Side-chain changes in an antibody Fv directed at a ThiS family protein

The target is a ThiS family protein from unclassified Deltaproteobacteria: MAEVNIQGIFGNRFLREKFILNLKEGVSIKEVFSKIDSHLKIKFFKKNLKGLSGGIVILVNGQPVRSPSESDISIKDDDQISILRVIAGG

The starting Fv, with heavy chain (HC) and light chain (LC) each numbered sequentially, is: VH: EVQLQQSGPELVKPGASVKMSCKASGYTFTSALIHWNKQSHGKSLEWIGYIYPGKGITGYNHKFKGKATLTVDKSSSTAYMDVRTLTSEDSAVYYCGRDDFYAFDYWGQGTTLTVSS VL: DVLMTQTPLSLPVSLGDQASISCRSSQTDDNFIYVLNLEWYLQKPGQSPKLLIYKASDRYSGVPDRFSGSGSGTDFTLKISRVEAEDLGVYYCFQDRSNRGTFGGGTKLEIK

In silico complex, binder last:
């Protein structure tokens, strides 16, 4: 099962979530974002698929995904996905 | 050093409202969240909600929507909680807590609210 | 709504004993298993709660290493390897979720 970690201010909402998705083998990041939105009952991550605008960083197994809408990365069971809004410490 | 200084105890009648305060010092007020928690005498804690002073973003436990309202005054580094339509079930100690995006790492001393005829 | 069930409700110990406190989430979803951002707090008599553990296993600054947190999904444990008098009080777990944070009912650690 894939692990999802979300932390930061996303739109008009603070999110601090850590949960596991039961994925079929080989799903796209788009599908993962749709599942996150559905689980959290929001309409945010699917809409922001095209970019990392607003300081959003997406990591898959610690590796940055710069263009999630154009990525060919297949998200599998046991993958780790982090979605972080960079909150400036200074 | 980080400190959260809460307002003093309140004795109020049912049906009234109360506004309690949490004055922050020792850090940049707009850089962290303030959460509020309720503890009825001899019982566990209940999470009420948060406010992010940097943008005025709030989130509430659904049990407290319409009951509690969270605000801030950035110029005085003070968070407020207004509790409305008081009943005896609102009698509790109320804590504010700082959240640096990981956990409630600093807590105020608590404000005791007693709702009595 | 998620319930956080702590066991035991009361844990009598002798000083120097090992103590173990459990916290279980009622959280379920047919397609999901949650790994919680789980915290542990200690409230000593007449005091505000104090943070011990966050992210299930990370000790907060200044917390002695006799405290350890473990678990994932729905089952979490706080262990104290050698109980000292300063450790007595009520322990609370907290499921740290956006807009849905829930405290457990508490476990009182007290002398036999």
């Amino acid at each position: 099962m894939a692990e999802v970690n979300i932390q930061g201010i996303f739109g008009n909402r603070f999110l601090r979530e850590k949960f596991i998705l039961n994925l079929k083998e080989g799903v796209s990041i788009k599908e993962v974002f749709s599942k996150i939105d559905s689980h959290l009952k929001i309409k945010f991550f699917k809409k922001n698929l095209k970019g990392l605008s607003g300081g959003i960083v997406i990591l898959v197994n610690g590796q940055p995904v710069r263009s999630p809408s154009e990525s060919d990365i297949s998200i599998k069971d046991d993958d780790q996905i982090s979605i972080l809004r960079v909150i400036a410490g200074g | 050093e980080v400190q959260l200084q809460q307002s003093g105890p309140e004795l109020v009648k049912p049906g009234a409202s109360v506004k309690m305060s949490c004055k922050a010092s020792g850090y940049t007020f707009t850089s962290a969240l303030i959460h509020w928690n309720k503890q009825s005498h001899g019982k566990s804690l209940e999470w009420i909600g948060y406010i992010y002073p940097g943008k005025g973003i709030t989130g509430y436990n659904h049990k407290f929507k319409g009951k509690a309202t969270l605000t801030v005054d950035k110029s005085s580094s003070t968070a407020y909680m207004d509790v409305r339509t008081l009943t005896s079930e609102d009698s509790a100690v109320y804590y504010c807590g700082r959240d640096d995006f990981y956990a409630f790492d600093y807590w105020g001393q608590g404000t005791t609210l007693t709702v009595s005829s | 709504d998620v319930l956080m069930t702590q066991t035991p409700l009361s844990l009598p110990v002798s000083l120097g004993d090992q103590a173990s406190i459990s916290c279980r989430s009622s959280q379920t979803d047919d397609n999901f298993i949650y790994v919680l951002n789980l915290e542990w707090y200690l409230q000593k008599p007449g005091q505000s709660p104090k943070l011990l553990i966050y992210k299930a296993s990370d000790r907060y600054s200044g917390v002695p290493d006799r405290f350890s947190g473990s678990g994932s999904g729905t089952d979490f444990t706080l262990k104290i390897s050698r109980v000292e008098a300063e450790d007595l009080g009520v322990y609370y777990c907290f499921q740290d979720r956006s807009n849905r944070g829930t405290f457990g009912g508490g476990t009182k650690l007290e002398i036999k």

All structures and outcomes described here come from prediction, not from measurement.

With HC Y52W and LC I33P+Y34L+N37D introduced, predicted affinity falls sharply below that of the starting design, which remains the reference. Originally, HC Y52 rests against target I9, while LC I33 contacts target M1 and pairs with the backbone of I20. The variant cannot be placed reliably. Proline, lacking an amide hydrogen, may disrupt that pairing, but its effect is not isolated.

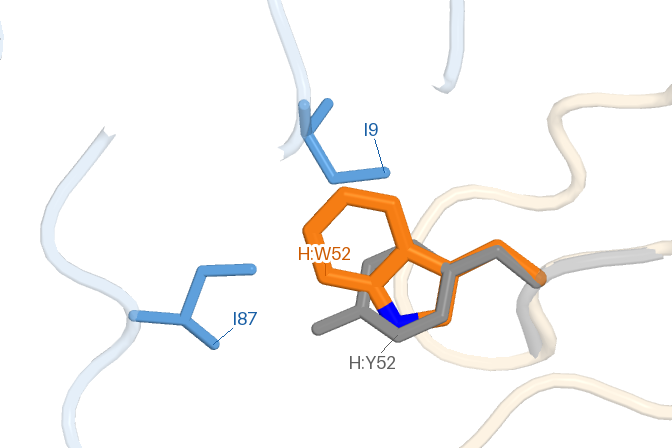
HC Y52W near target I9 and I87, overlaid on the reference pose, with the old side chain gray, the new one orange and target residues blue. Only one of the repeated predictions is pictured each time, with dashes for its possible hydrogen bonds; the text follows the consensus of the predictions, so the two can differ.

The main point about HC D99E and LC V35Y is that together they weaken the modelled interaction. In the reference, HC D99 forms a salt bridge with target R16, and LC V35 grazes target K18 and F19. No dependable binding geometry emerges. Glutamate keeps the charge, so its extra length or the tyrosine's bulk may be responsible.

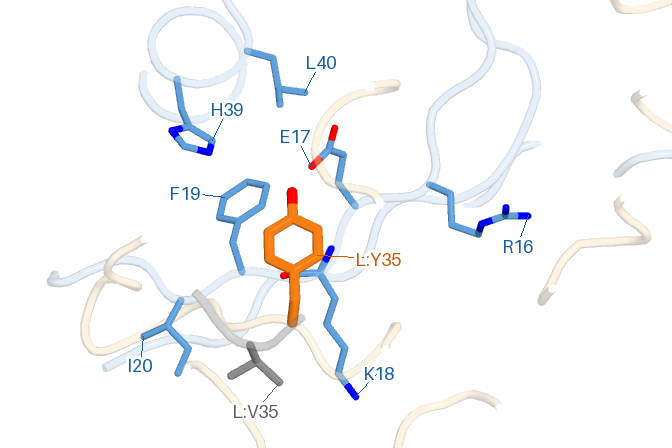
LC V35Y, overlaid on the reference pose, near target R16 to I20, H39 and L40.

Introducing HC Y52K+Y102T and LC D96E+S98G lowers predicted affinity. In the reference, LC D96 pairs with the charge of target R16, and LC S98 hydrogen-bonds to target E17 and the R16 backbone. Glycine removes the serine hydroxyl, while lysine would put a charge beside the nonpolar target I9. Either could be costly, although the variant's placement is uncertain.

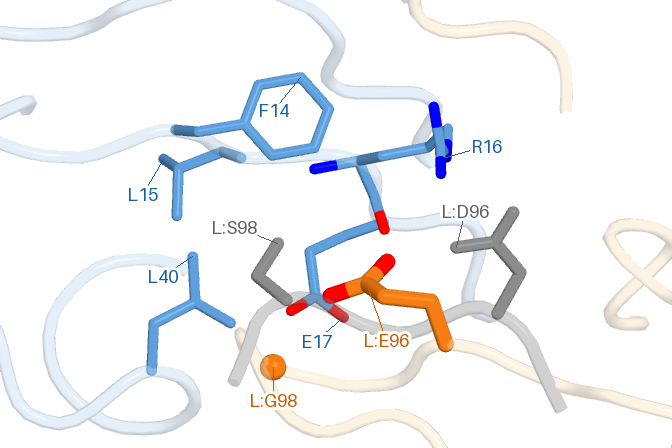
LC D96E+S98G, overlaid on the reference pose, near target F14 to E17 and L40.

The sequence containing HC Y50W and LC D96F is predicted to bind more tightly and becomes the reference. HC W50 gives up the tyrosine's hydrogen bond to the target F14 backbone but still lies against that residue. LC F96 trades a salt bridge for packing against target F14 and R16. An aromatic enclosure of F14 plausibly outweighs the lost polar contacts, though neither change can be credited alone.

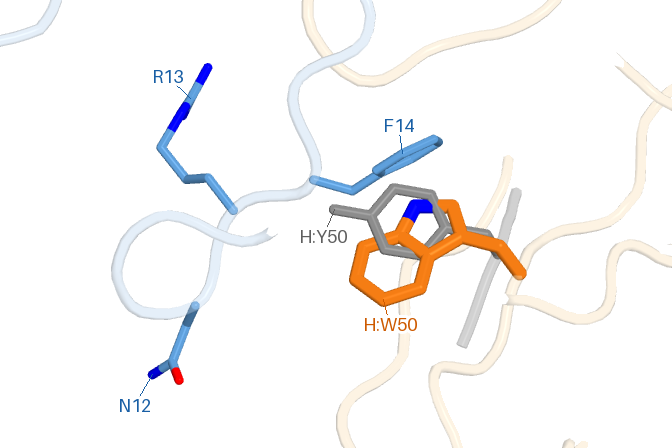
HC Y50W beside target N12, R13 and F14.

With HC D99G and LC F32Y+F96H+N99R introduced, computed affinity drops steeply. Glycine cannot maintain the HC D99 salt bridge to target R16, and histidine offers a smaller, more polar ring where LC F96 meets target F14 and R16. Both may undermine the same patch, but there is no reliable complex to confirm this.

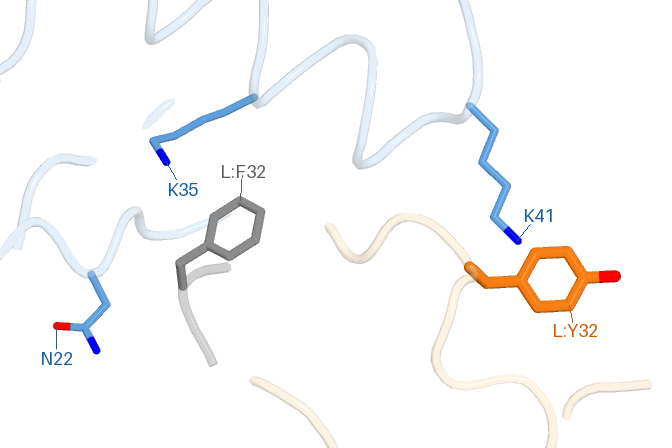
LC F32Y, overlaid on the reference pose, near target N22, K35 and K41.

What matters about HC L33V is that it leaves the predicted interaction about as strong, so the reference stands. Valine contacts target F14 as leucine does, and HC Y52 gains a contact with target I87. The position appears to tolerate a smaller aliphatic side chain.

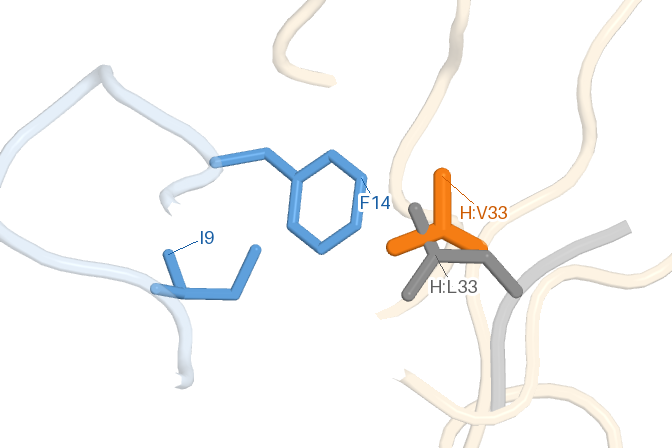
HC L33V beside target I9 and F14.

Introducing LC D58L+N99R keeps expected affinity about level, and neither change is retained. LC L58 loses a marginal contact with target K18. Where LC N99 only brushes target F14, arginine lies along target R13 and hydrogen-bonds to the L40 backbone. Repulsion between the two arginines may cancel these gains.

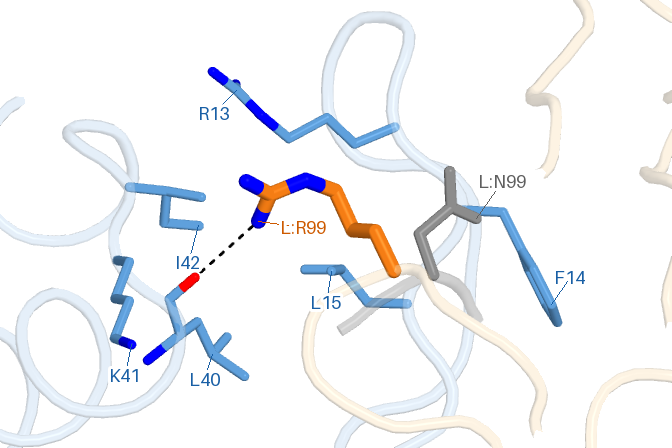
LC N99R among target R13 to L15 and L40 to I42.

The variant containing HC D99H and LC N99S is predicted to bind more loosely. HC H99 loses the aspartate's salt bridge to target R16 and makes no persistent target contact. LC S99 gains a hydrogen bond to the target F14 backbone, which apparently does not compensate.

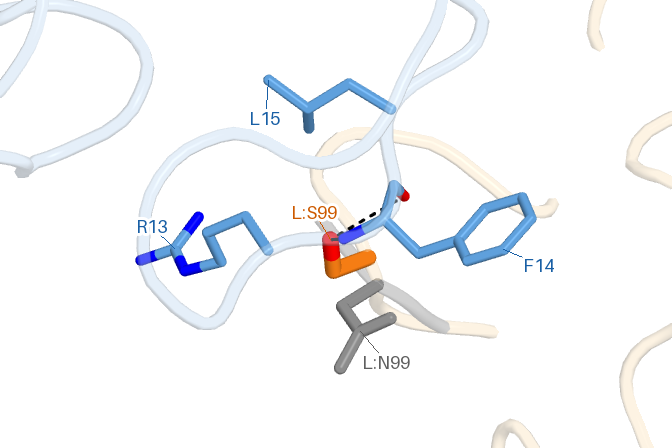
LC N99S beside target R13, F14 and L15.

With HC D99Q introduced alone, modelled affinity falls. Glutamine still touches target F14 but loses the salt bridge to R16, and HC F101 loses its packing against target G8 and I9. A neutral polar group seems a poor substitute for the carboxylate.

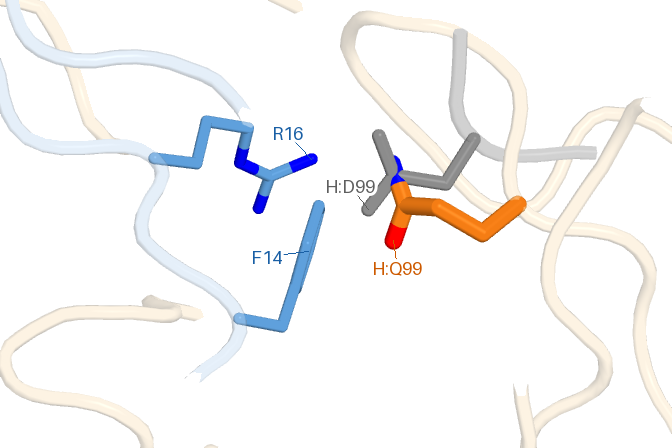
HC D99Q beside target F14 and R16.

The finding for HC D99N is that it weakens the predicted interaction. Asparagine only skims target F14 and R16, and LC F96 also loses its packing against R16. Because asparagine is nearly the size of aspartate, this variant points most directly to a need for negative charge.

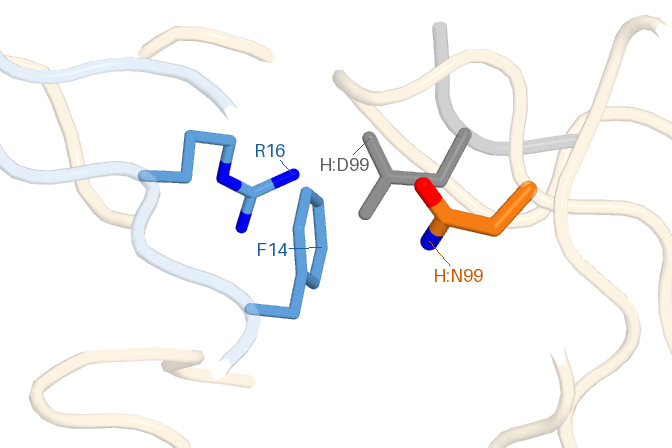
HC D99N beside target F14 and R16.

Introducing LC F32D raises predicted affinity, and this variant becomes the reference. The backbone hydrogen bond to target N22 persists, while the ring's contact with target K35 gives way to a salt bridge. LC D30 also pairs with that lysine, and LC I33 settles against it. An acidic loop probably complements this basic spot better.

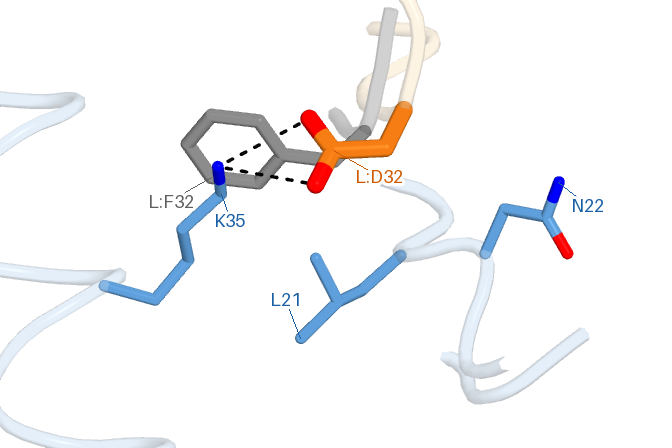
LC F32D beside target L21, N22 and K35.

The sequence containing HC D99W is expected to bind far more loosely. Tryptophan removes the charge that pairs with target R16, and the variant has no trustworthy placement. The penalty exceeds those of the amides, suggesting that crowding adds to the loss of the salt bridge.

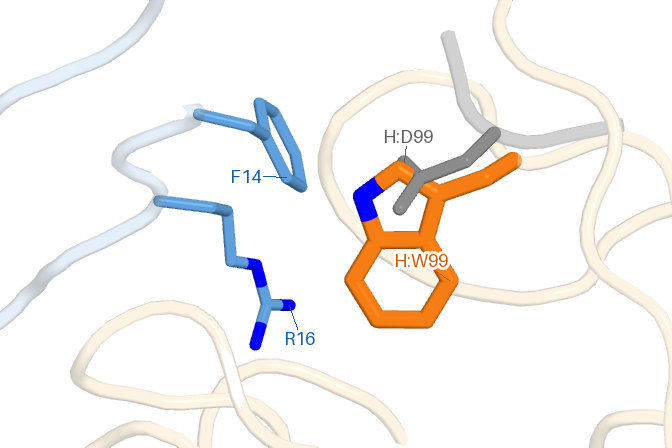
HC D99W, overlaid on the reference pose, near target F14 and R16.

With HC Y52V and LC I33L+K55T+R97S introduced, computed affinity rises, giving a new reference. HC V52 keeps the contact with target I9, which HC W50 now also reaches, and HC H35 meets target F14. LC L33 stays against target F19, L21 and H39 but leaves K35. LC T55 loses a hydrogen bond to target Q7 while remaining against K18, and LC S97 hydrogen-bonds to target E17, which the arginine scarcely reached. Closer packing and less positive charge near target K18 may both help, but the contributions cannot be separated.

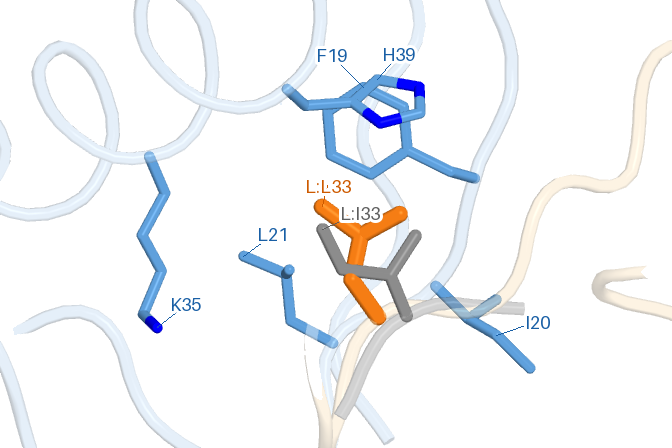
LC I33L among target F19, I20, L21, K35 and H39.

The essential result for HC W50Y+V52Y and LC D32F+F96A is that they greatly weaken the modelled interaction. HC Y50 still meets target F14 but lacks the tryptophan's reach to I9 and R13, and LC A96 hardly contacts target F14 and R16. LC F32 keeps the backbone bond to target N22 and lies against L21, L23 and K35. Thinner packing around target F14 and R16 is a likely cause, though the other changes may contribute.

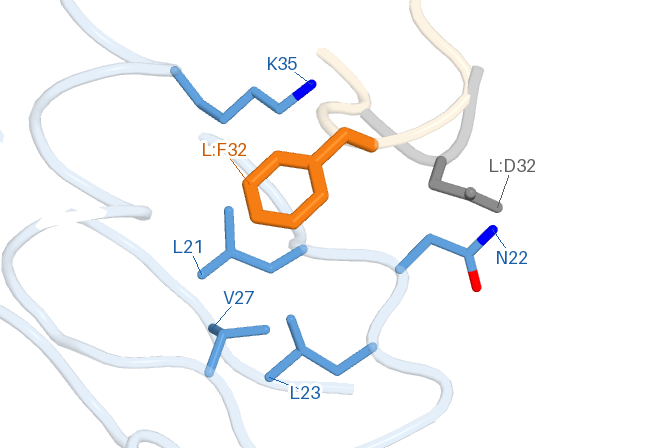
LC D32F near target L21, N22, L23, V27 and K35.

Introducing LC E39T lowers predicted affinity. The glutamate forms a salt bridge with target R16, whereas the shorter, neutral threonine has no lasting target contact. LC N37 also loses a hydrogen bond to the target K18 backbone. Target R16 thus appears to prefer an acidic partner from each chain.

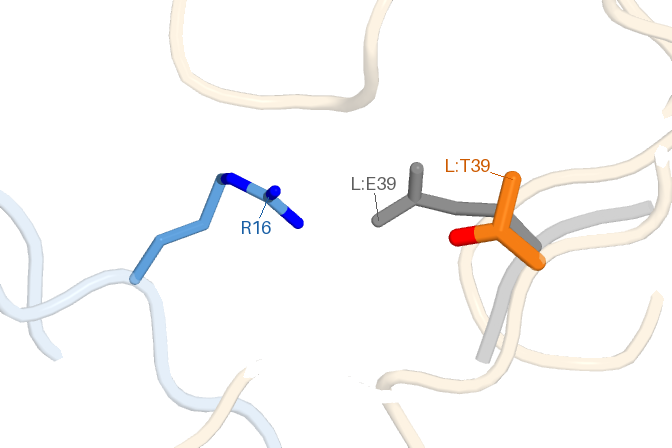
LC E39T beside target R16.

The best design overall carries HC Y50W+Y52V and LC F32D+I33L+K55T+D96F+R97S. It is predicted to bind far better than the starting Fv, through a confidently modelled interface, and its sequence is: VH: EVQLQQSGPELVKPGASVKMSCKASGYTFTSALIHWNKQSHGKSLEWIGWIVPGKGITGYNHKFKGKATLTVDKSSSTAYMDVRTLTSEDSAVYYCGRDDFYAFDYWGQGTTLTVSS VL: DVLMTQTPLSLPVSLGDQASISCRSSQTDDNDLYVLNLEWYLQKPGQSPKLLIYTASDRYSGVPDRFSGSGSGTDFTLKISRVEAEDLGVYYCFQFSSNRGTFGGGTKLEIK

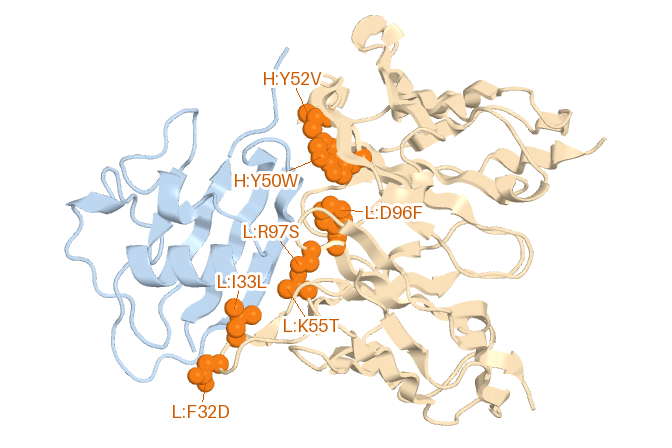
The final complex, with the target pale blue, the binder pale orange and side chains that differ from the start as orange spheres.

The predictions favor, most clearly, a binder that meets target R16 with aspartate at HC 99 and glutamate at LC 39, each supported by single changes. Around target F14 they favor aromatic bulk, with HC W50 and LC F96 supported as a pair and HC F101 alongside. Leucine or valine serves at HC 33, and valine is accommodated at HC 52 against target I9.

Along target K18 to N22, the favored design makes backbone hydrogen bonds through LC D32, Y34, L36 and N37, with an aliphatic side chain at LC 33 against target F19 and L21. Aspartate is preferred to phenylalanine at LC 32, although its salt bridge to target K35 does not persist in the final model. Serines at LC 97 and 98 hydrogen-bond to target E17. The predictions argue against neutral or bulky replacements at HC 99 and against removing the acid at LC 39. More tentatively, since these changes appear only in combinations, they disfavor proline at LC 33, glycine at LC 98, and histidine or alanine in place of LC F96.